Binding the loops of a DUF2141 domain with a nanobody

A surface built mostly of loops poses an awkward chemical problem: greasy side chains sit among charges and backbone amides, and a partner must cover the former without stranding the latter away from water. Our target, a DUF2141 domain-containing protein from Flavobacteriales, offered such a site. Every structure and binding outcome here was computed; nothing was measured.

The target sequence: MLLIAPLFGSAQQTTFKLIGVQDYDGVIRVAVYSDEEGYKKEKTNMLYTFEKKELVFGFMKITLNLKPGKYAIAFLDDTNQDARMNYNLFGVPQEGYGFSRIVDYGFSKPDFKETLIEVKEGSNTFDIHFNYF

The starting nanobody: QVQLQESGGGLVQAGDSLRLSCTTSGSTSGIQDTGWFRQAPGEEREFGASINRNGSTRYADSVKGRFTISRDNAKNTVYLQMNSLKAEDTAVYYCAAYTQDRGRWFTEPIYWGQGTQVTVSS

Folding the sequences together gives this model.
Amino acid sequence: MLLIAPLFGSAQQTTFKLIGVQDYDGVIRVAVYSDEEGYKKEKTNMLYTFEKKELVFGFMKITLNLKPGKYAIAFLDDTNQDARMNYNLFGVPQEGYGFSRIVDYGFSKPDFKETLIEVKEGSNTFDIHFNYF
Amino acid sequence: QVQLQESGGGLVQAGDSLRLSCTTSGSTSGIQDTGWFRQAPGEEREFGASINRNGSTRYADSVKGRFTISRDNAKNTVYLQMNSLKAEDTAVYYCAAYTQDRGRWFTEPIYWGQGTQVTVSS
């Protein structure tokens, strides 16, 4: 077991600028989807949690390491830390949420294709706008 | 609605100290962050310092080590202690509060004071 992971498709530092986070308690939960089936079923192994200590006037940065590719990414402002982003993203109006590429939110979950961002080799930075009902 | 009232600005010499105060009133329970921004002539408003509801503080690199933000919850007042002032610190200083905004009738979750002038002579 001395094989090193292949160098191709190496994870790239990917920065997300979170904008408009309104609750300073709890955590930010992040779900990364690499295909439409996972996105629709809200099933992924790429789940992350970030503390909110860096918030300044609703703004913070987070960093993930993602291999080059296209992703839909969902963010939950999990104020009570119940970890329900995968089940209740649109059914829990008191918590904030965001999706990659989405600025203007409707009442339904965005389509997978609308959210897709591409992680490339090198610098990757994306703005994430949170929405609260 | 949150109302913010600044005080403590003025004209001082380089090297002097000055303390700004910001008193908040109105619907203050939703405030998540309170802080100070500044705007020098001909420049954009820039972040200076903040203190959040949990007591954590943040500073811009340009003021770190010289400015200290603090809060007196009993007085609903946030202070900015500015030490070792430089000519480059000359600006209008604005208190700001970042609030939870659950109504669509509010356009921004940030409330601003009217500003107080700080002028530092060399």
């Amino acid at each position: 077991m001395l094989l090193i992971a292949p160098l191709f498709g190496s994870a790239q530092q990917t920065t997300f600028k979170l904008i408009g986070v309104q609750d300073y308690d709890g955590v930010i939960r992040v779900a990364v989807y690499s295909d439409e089936e996972g996105y629709k079923k809200e099933k992924t192994n790429m789940l992350y949690t970030f503390e909110k200590k860096e918030l300044v006037f609703g703004f913070m940065k987070i960093t993930l390491n993602l291999k080059p590719g296209k992703y839909a990414i969902a963010f939950l402002d999990d104020t009570n830390q119940d970890a329900r982003m995968n089940y209740n993203l649109f059914g829990v109006p008191q918590e904030g949420y965001g999706f990659s590429r989405i600025v203007d939110y409707g009442f339904s979950k965005p389509d997978f294709k609308e959210t897709l961002i591409e992680v490339k080799e090198g610098s990757n930075t994306f703005d994430i706008h949170f929405n609260y009902f | 609605q949150v109302q913010l009232q600044e005080s403590g600005g003025g004209l001082v010499q380089a090297g002097d100290s000055l303390r700004l105060s910001c008193t908040t009133s109105g619907s203050t329970s939703g405030i998540q962050d309170t802080g100070w921004f500044r705007q020098a002539p001909g420049e954009e408003r820039e972040f200076g310092a903040s203190i959040n509801r949990n007591g954590s503080t943040r500073y811009a690199d340009s003021v770190k080590g010289r400015f200290t933000i603090s809060r007196d919850n009993a007085k609903n007042t946030v202070y900015l202690q500015m030490n070792s002032l430089k000519a480059e610190d000359t600006a209008v200083y604005y208190c700001a509060a970042y609030t939870q905004d659950r109504g669509r009738w509010f356009t921004e979750p940030i409330y601003w004071g009217q500003g107080t002038q700080v002028t530092v002579s060399s």

Numbering runs sequentially along each chain, without an antibody scheme. Substitutions always belong to the binder, and each trial was built on, and compared with, the best design so far.

Trial 1. We began with D33→L/R58→K. In CDR1, D33 hydrogen-bonded to target Y24 and the F57 backbone; in CDR2, R58 bonded to the target's K53 backbone and lay against V56. The pair made the nanobody a far worse predicted binder, with no reliable placement. Leucine cannot replace a carboxylate's hydrogen bonds, which may have mattered.

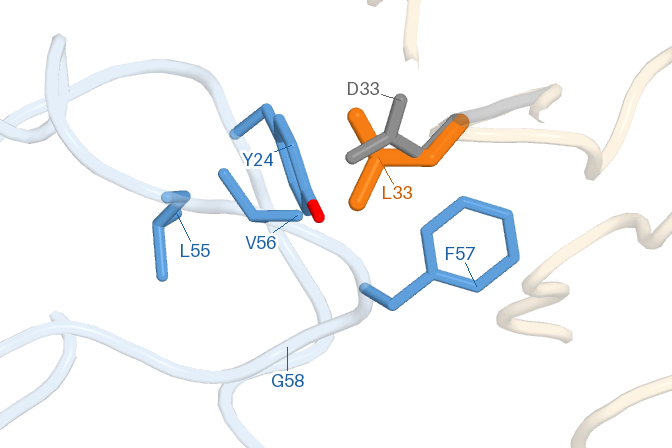
D33→L near target Y24 and F57, overlaid on the earlier pose, with the old side chain gray, the new one orange and target residues blue. These views use one predicted model apiece and draw its polar contacts as dashes; only those that persist from model to model count as bonds in the text.

Trial 2. R53→F/R58→L replaced CDR2 arginines that touched target Y24 and K53/V56, respectively. According to the prediction, the binder became worse at holding the target. Its position was uncertain; perhaps grease could not stand in for hydrogen-bond donors here.

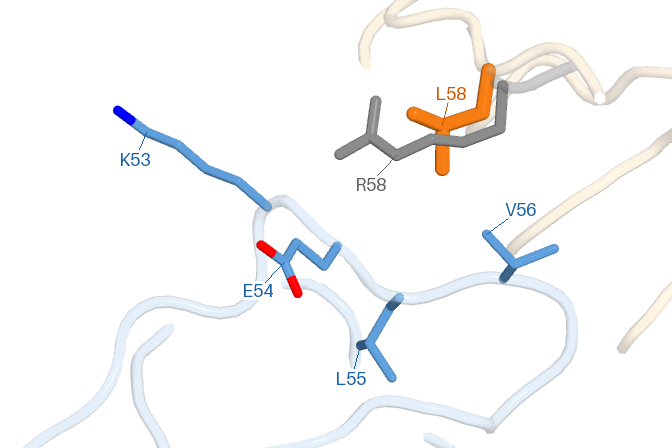
R58→L beside target K53 and V56.

Trial 3. G35→F/A96→M enlarged a CDR1 residue that grazed target F57 and a CDR3 residue that rested against it. This greatly weakened predicted binding, leaving no convincing complex. The added bulk probably filled space the ring needed.

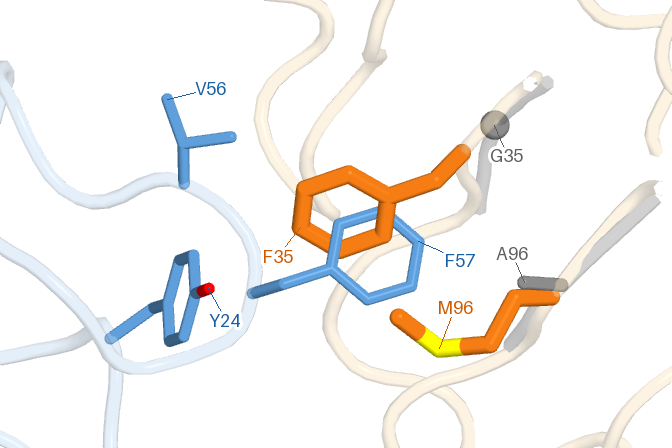
G35→F/A96→M around target F57, overlaid on the earlier pose.

Trial 4. Next came Q32→N/Q100→R/T107→D. Q32 touched target Q22 and Y24, Q100 touched target Q22 and bonded to D23, and T107 had no lasting contact. When these were modeled, the complex was stabilized, and all three were carried forward. The binder shifted: N32 and N52 bonded to the target's Q22 backbone, S50 to target Y24, and R53 formed a salt bridge with target D23. R100 still touched target Q22, while binder Y98 lost some contacts. The new polar network plausibly explained the gain, though no substitution could claim it alone.

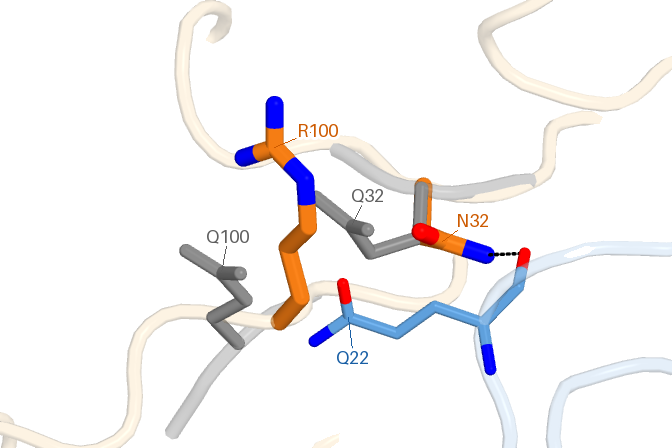
Q32→N/Q100→R near target Q22, with the old binder overlaid on the new pose.

Trial 5. In S50→D/R58→K, the serine had bonded to target Y24 and touched F57, and the arginine had bonded to the target's Y24 and K52 backbone. The way I see it, this was a large loss for predicted binding. No dependable pose emerged. Burying a charge beside a ring is costly, and lysine lacks arginine's broad bonding edge; either could have hurt.

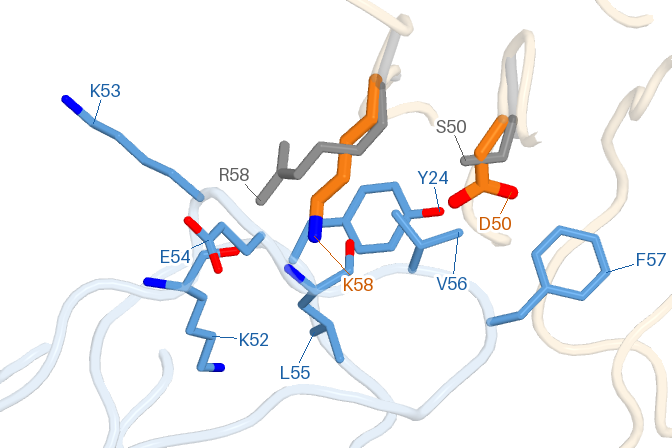
S50→D/R58→K near target Y24, K52 and F57, overlaid on the earlier pose.

Trial 6. N32→W/Y98→S changed the asparagine bonded to the target's Q22 backbone and the CDR3 tyrosine covering target F57 and G58. The resulting binder was expected to bind far worse, and could not be placed reliably. Serine may have left that patch uncovered, or tryptophan may have fitted poorly.

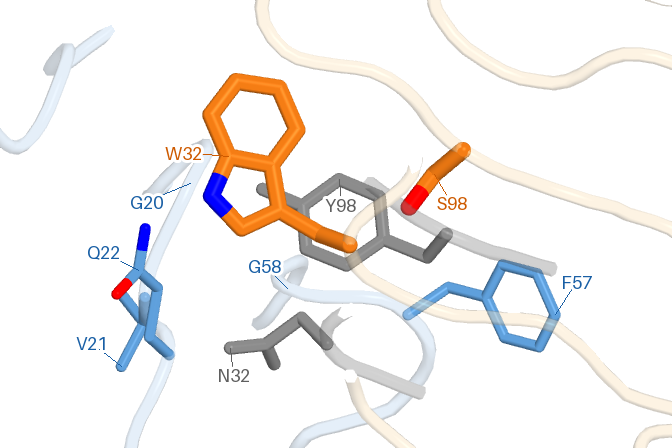
N32→W/Y98→S near target Q22, F57 and G58.

Trial 7. N32→Y/Y98→K revisited those same contacts with target Q22, F57 and G58. According to the prediction, the binder was about as good at holding the target, and we kept the earlier design. Y32 touched target Q22 and G58, while K98 lay against target F57. Apparently, the new ring and lysine's hydrocarbon stem shared the old tyrosine's job.

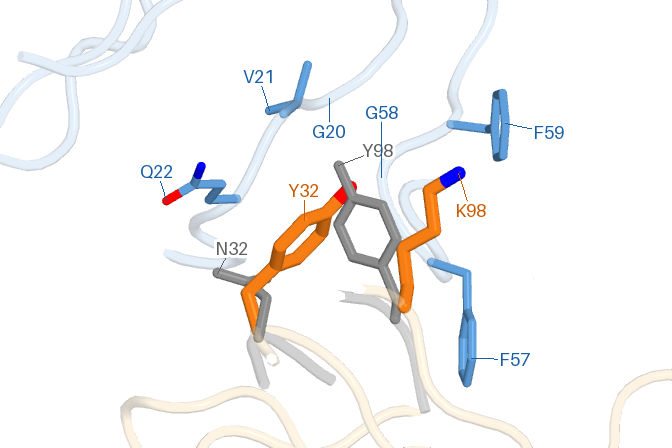
N32→Y/Y98→K near target Q22, F57 and G58.

Trial 8. N52→G/R58→Y altered two CDR2 residues that flanked target Y24 and bonded to the target backbone. This weakened predicted binding. The pose moved, G52 made no lasting contact, and Y58 reached target K53 and V56. Binder R53 traded target D23 for D25, suggesting that the earlier polar network had come apart.

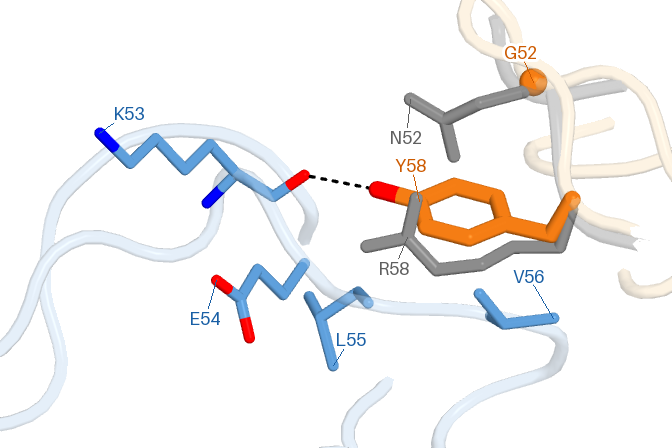
N52→G/R58→Y with target K53 and V56, the old binder overlaid on the new pose.

Trial 9. S50→A/S56→G trimmed two CDR2 serines, both contacting target Y24 and the first also F57. When the pair was modeled, the complex was stabilized, and this became the best design so far. A50 gave up a hydrogen bond but stayed against target F57, and G56 only brushed target Y24. The extra room may have let binder R58 settle, since it now lay against target K53.

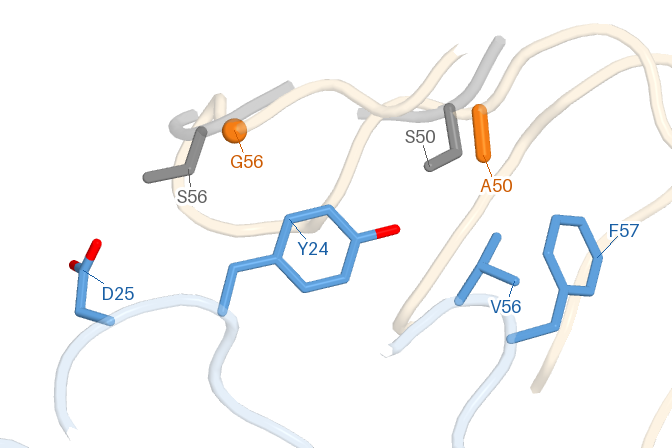
S50→A/S56→G near target Y24 and F57.

Trial 10. Then came N52→R/R58→Q/I110→V. N52 bonded to the target's Q22 backbone, R58 by now to its K52, K53 and L55 backbone, and I110 in CDR3 touched target F57. I read the prediction as a large loss for binding. In a shifted pose, R52 took over the backbone of target K53 and L55, Q58 touched only target V56, and V110 lost steady contact. Relocating the arginine seemingly could not offset lost contacts with target Q22 and D23.

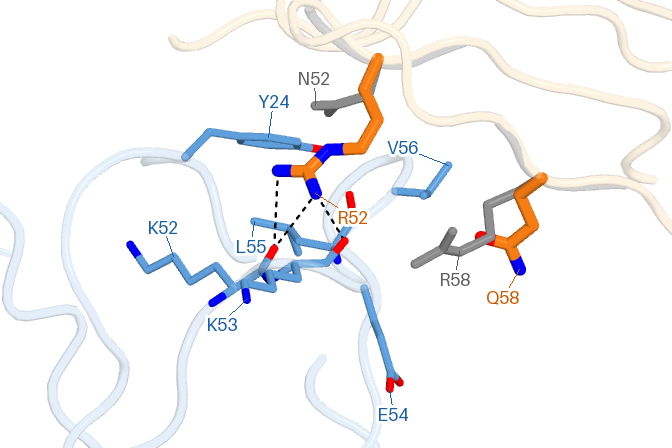
N52→R/R58→Q near target K53, L55 and V56, with the old binder overlaid on the new pose.

Trial 11. N52→L/G56→L put leucines where the binder had bonded to the target's Q22 backbone and bordered its Y24. The computed verdict was much worse binding, without a credible pose. A missing amide or crowding around the tyrosine could have been responsible.

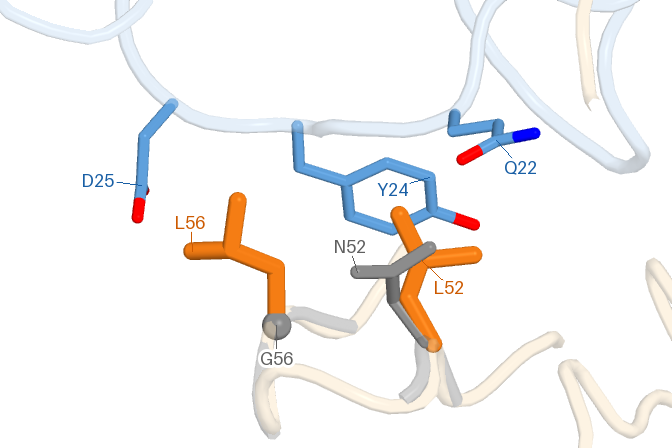
N52→L/G56→L near target Q22 and Y24, overlaid on the earlier pose.

Trial 12. D33→E/A50→P/R53→F changed D33's grip on target Y24 and F57, A50's contact with that same F57, and R53's bonds to target Q22 and D23. According to the prediction, the binder became far worse at holding the target. No trustworthy arrangement remained; phenylalanine cannot form a salt bridge, and proline might have distorted the strand.

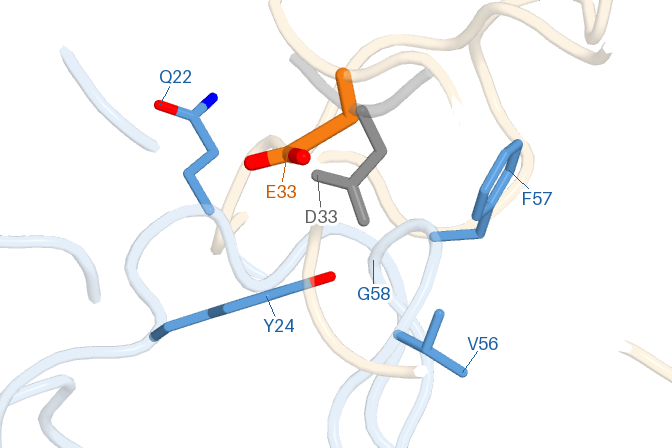
D33→E near target Y24 and F57, overlaid on the earlier pose.

Trial 13. Y98→W/P109→A changed two CDR3 residues, the first covering target F57 and G58, the second without a regular partner. The pair improved predicted binding and was carried forward. As the pose adjusted, W98 extended its coverage to target G20 and Q22, and R100 bonded to the target's G20 and F130 backbone, although I110 slipped from target F57. The broader ring was a plausible cause, but alanine could have helped reshape the loop.

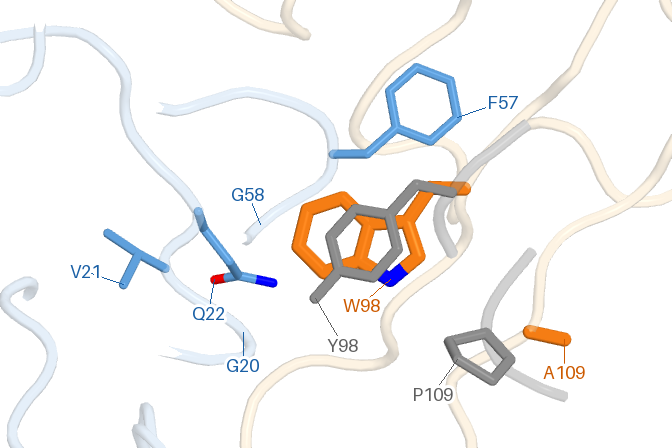
Y98→W/P109→A with target G20, Q22, F57 and G58.

Trial 14. In G30→S/N32→Q/R100→Q, G30 had no stable contact, N32 bonded to target Q22, and R100 to the target's G20 and F130 backbone. When these were modeled, the complex was destabilized. Both glutamines touched target Q22, and Q100 bonded to it, but the backbone bonds vanished, along with binder R53's salt bridge. Those losses likely outweighed the replacement.

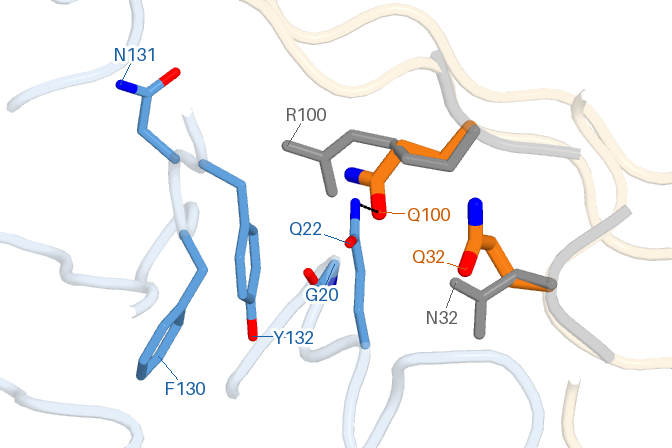
N32→Q/R100→Q near target G20, Q22 and F130.

Trial 15. R58→W/W105→R swapped the arginine on the target's K52–L55 backbone with a CDR3 tryptophan lying against target V103 and H129. To my eye, the prediction showed a severe loss for binding. The model found no firm placement, perhaps because two separate anchors had been disturbed together.

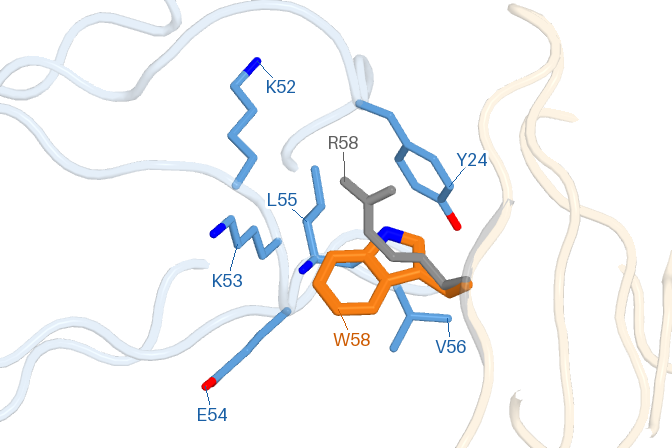
R58→W near target K52, K53 and L55, overlaid on the earlier pose.

Trial 16. D33→E/G56→S/R58→G altered three neighbors of target Y24, with D33 also holding target F57 and R58 the target's K52–L55 backbone. This left a much poorer predicted binder with no clear pose. Glycine removed all of arginine's side-chain donors, a likely contributor.

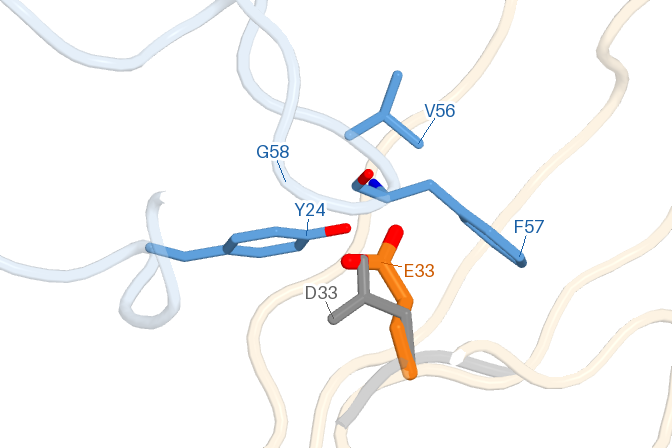
D33→E beside target Y24 and F57, overlaid on the earlier pose.

Trial 17. D33→E/I110→T lengthened the acid bonded to target Y24 and the F57 backbone, and replaced an isoleucine that only skimmed that F57. According to the prediction, the binder held the target less well. E33 kept the aspartate's contacts and T110 touched target F57, but N32 and N52 lost their bonds to the target's Q22 backbone. The longer acid may have nudged its neighbors away.

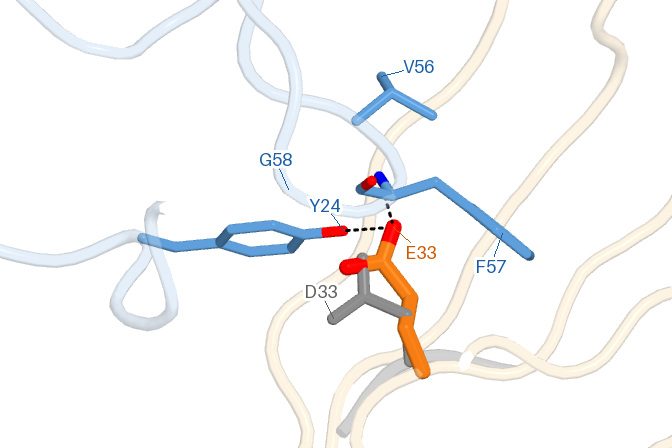
D33→E with target Y24, F57 and G58.

Trial 18. N52→Y/W105→L replaced the asparagine bonded to the target's Q22 backbone and the tryptophan that bonded to its V103 backbone and covered V103 and H129. This sharply weakened predicted binding, and the placement was unreliable. Losing either backbone bond could have contributed.

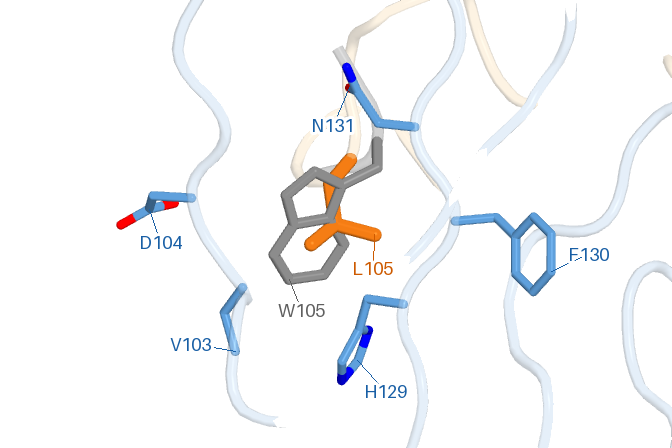
W105→L near target V103 and H129.

The overall best came from trial 13 and carried Q32→N/S50→A/S56→G/Y98→W/Q100→R/T107→D/P109→A. It was predicted to bind far better than the start, with a confidently modeled interface.

Its sequence: QVQLQESGGGLVQAGDSLRLSCTTSGSTSGINDTGWFRQAPGEEREFGAAINRNGGTRYADSVKGRFTISRDNAKNTVYLQMNSLKAEDTAVYYCAAWTRDRGRWFDEAIYWGQGTQVTVSS

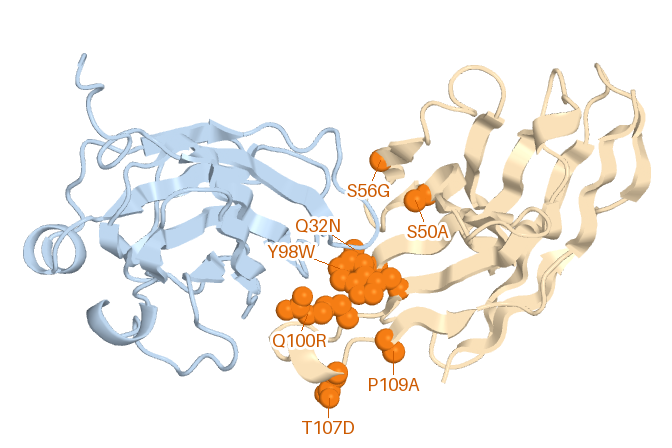
The final complex, target pale blue and binder pale orange, with side chains that differ from the start as orange spheres.

So what did this target want? The predictions favored a roomy nonpolar cradle for target F57: small binder residues at 35, 50 and 96, bordered by F37 and W98, with F47 against target V56 and W105 covering target V103 and H129. Around these, they favored well-placed polar groups: binder D33 for target Y24 and the F57 backbone, N32 and N52 for the target's Q22 backbone, R53 for target D23, and R58 and R100 for exposed target backbone. They disfavored bulk or charge inside the cradle, and replacing the bonding residues at 33, 52, 53, 58 or 105, even with close relatives where those were tried. Because substitutions always came in groups, each single-position preference remains an inference.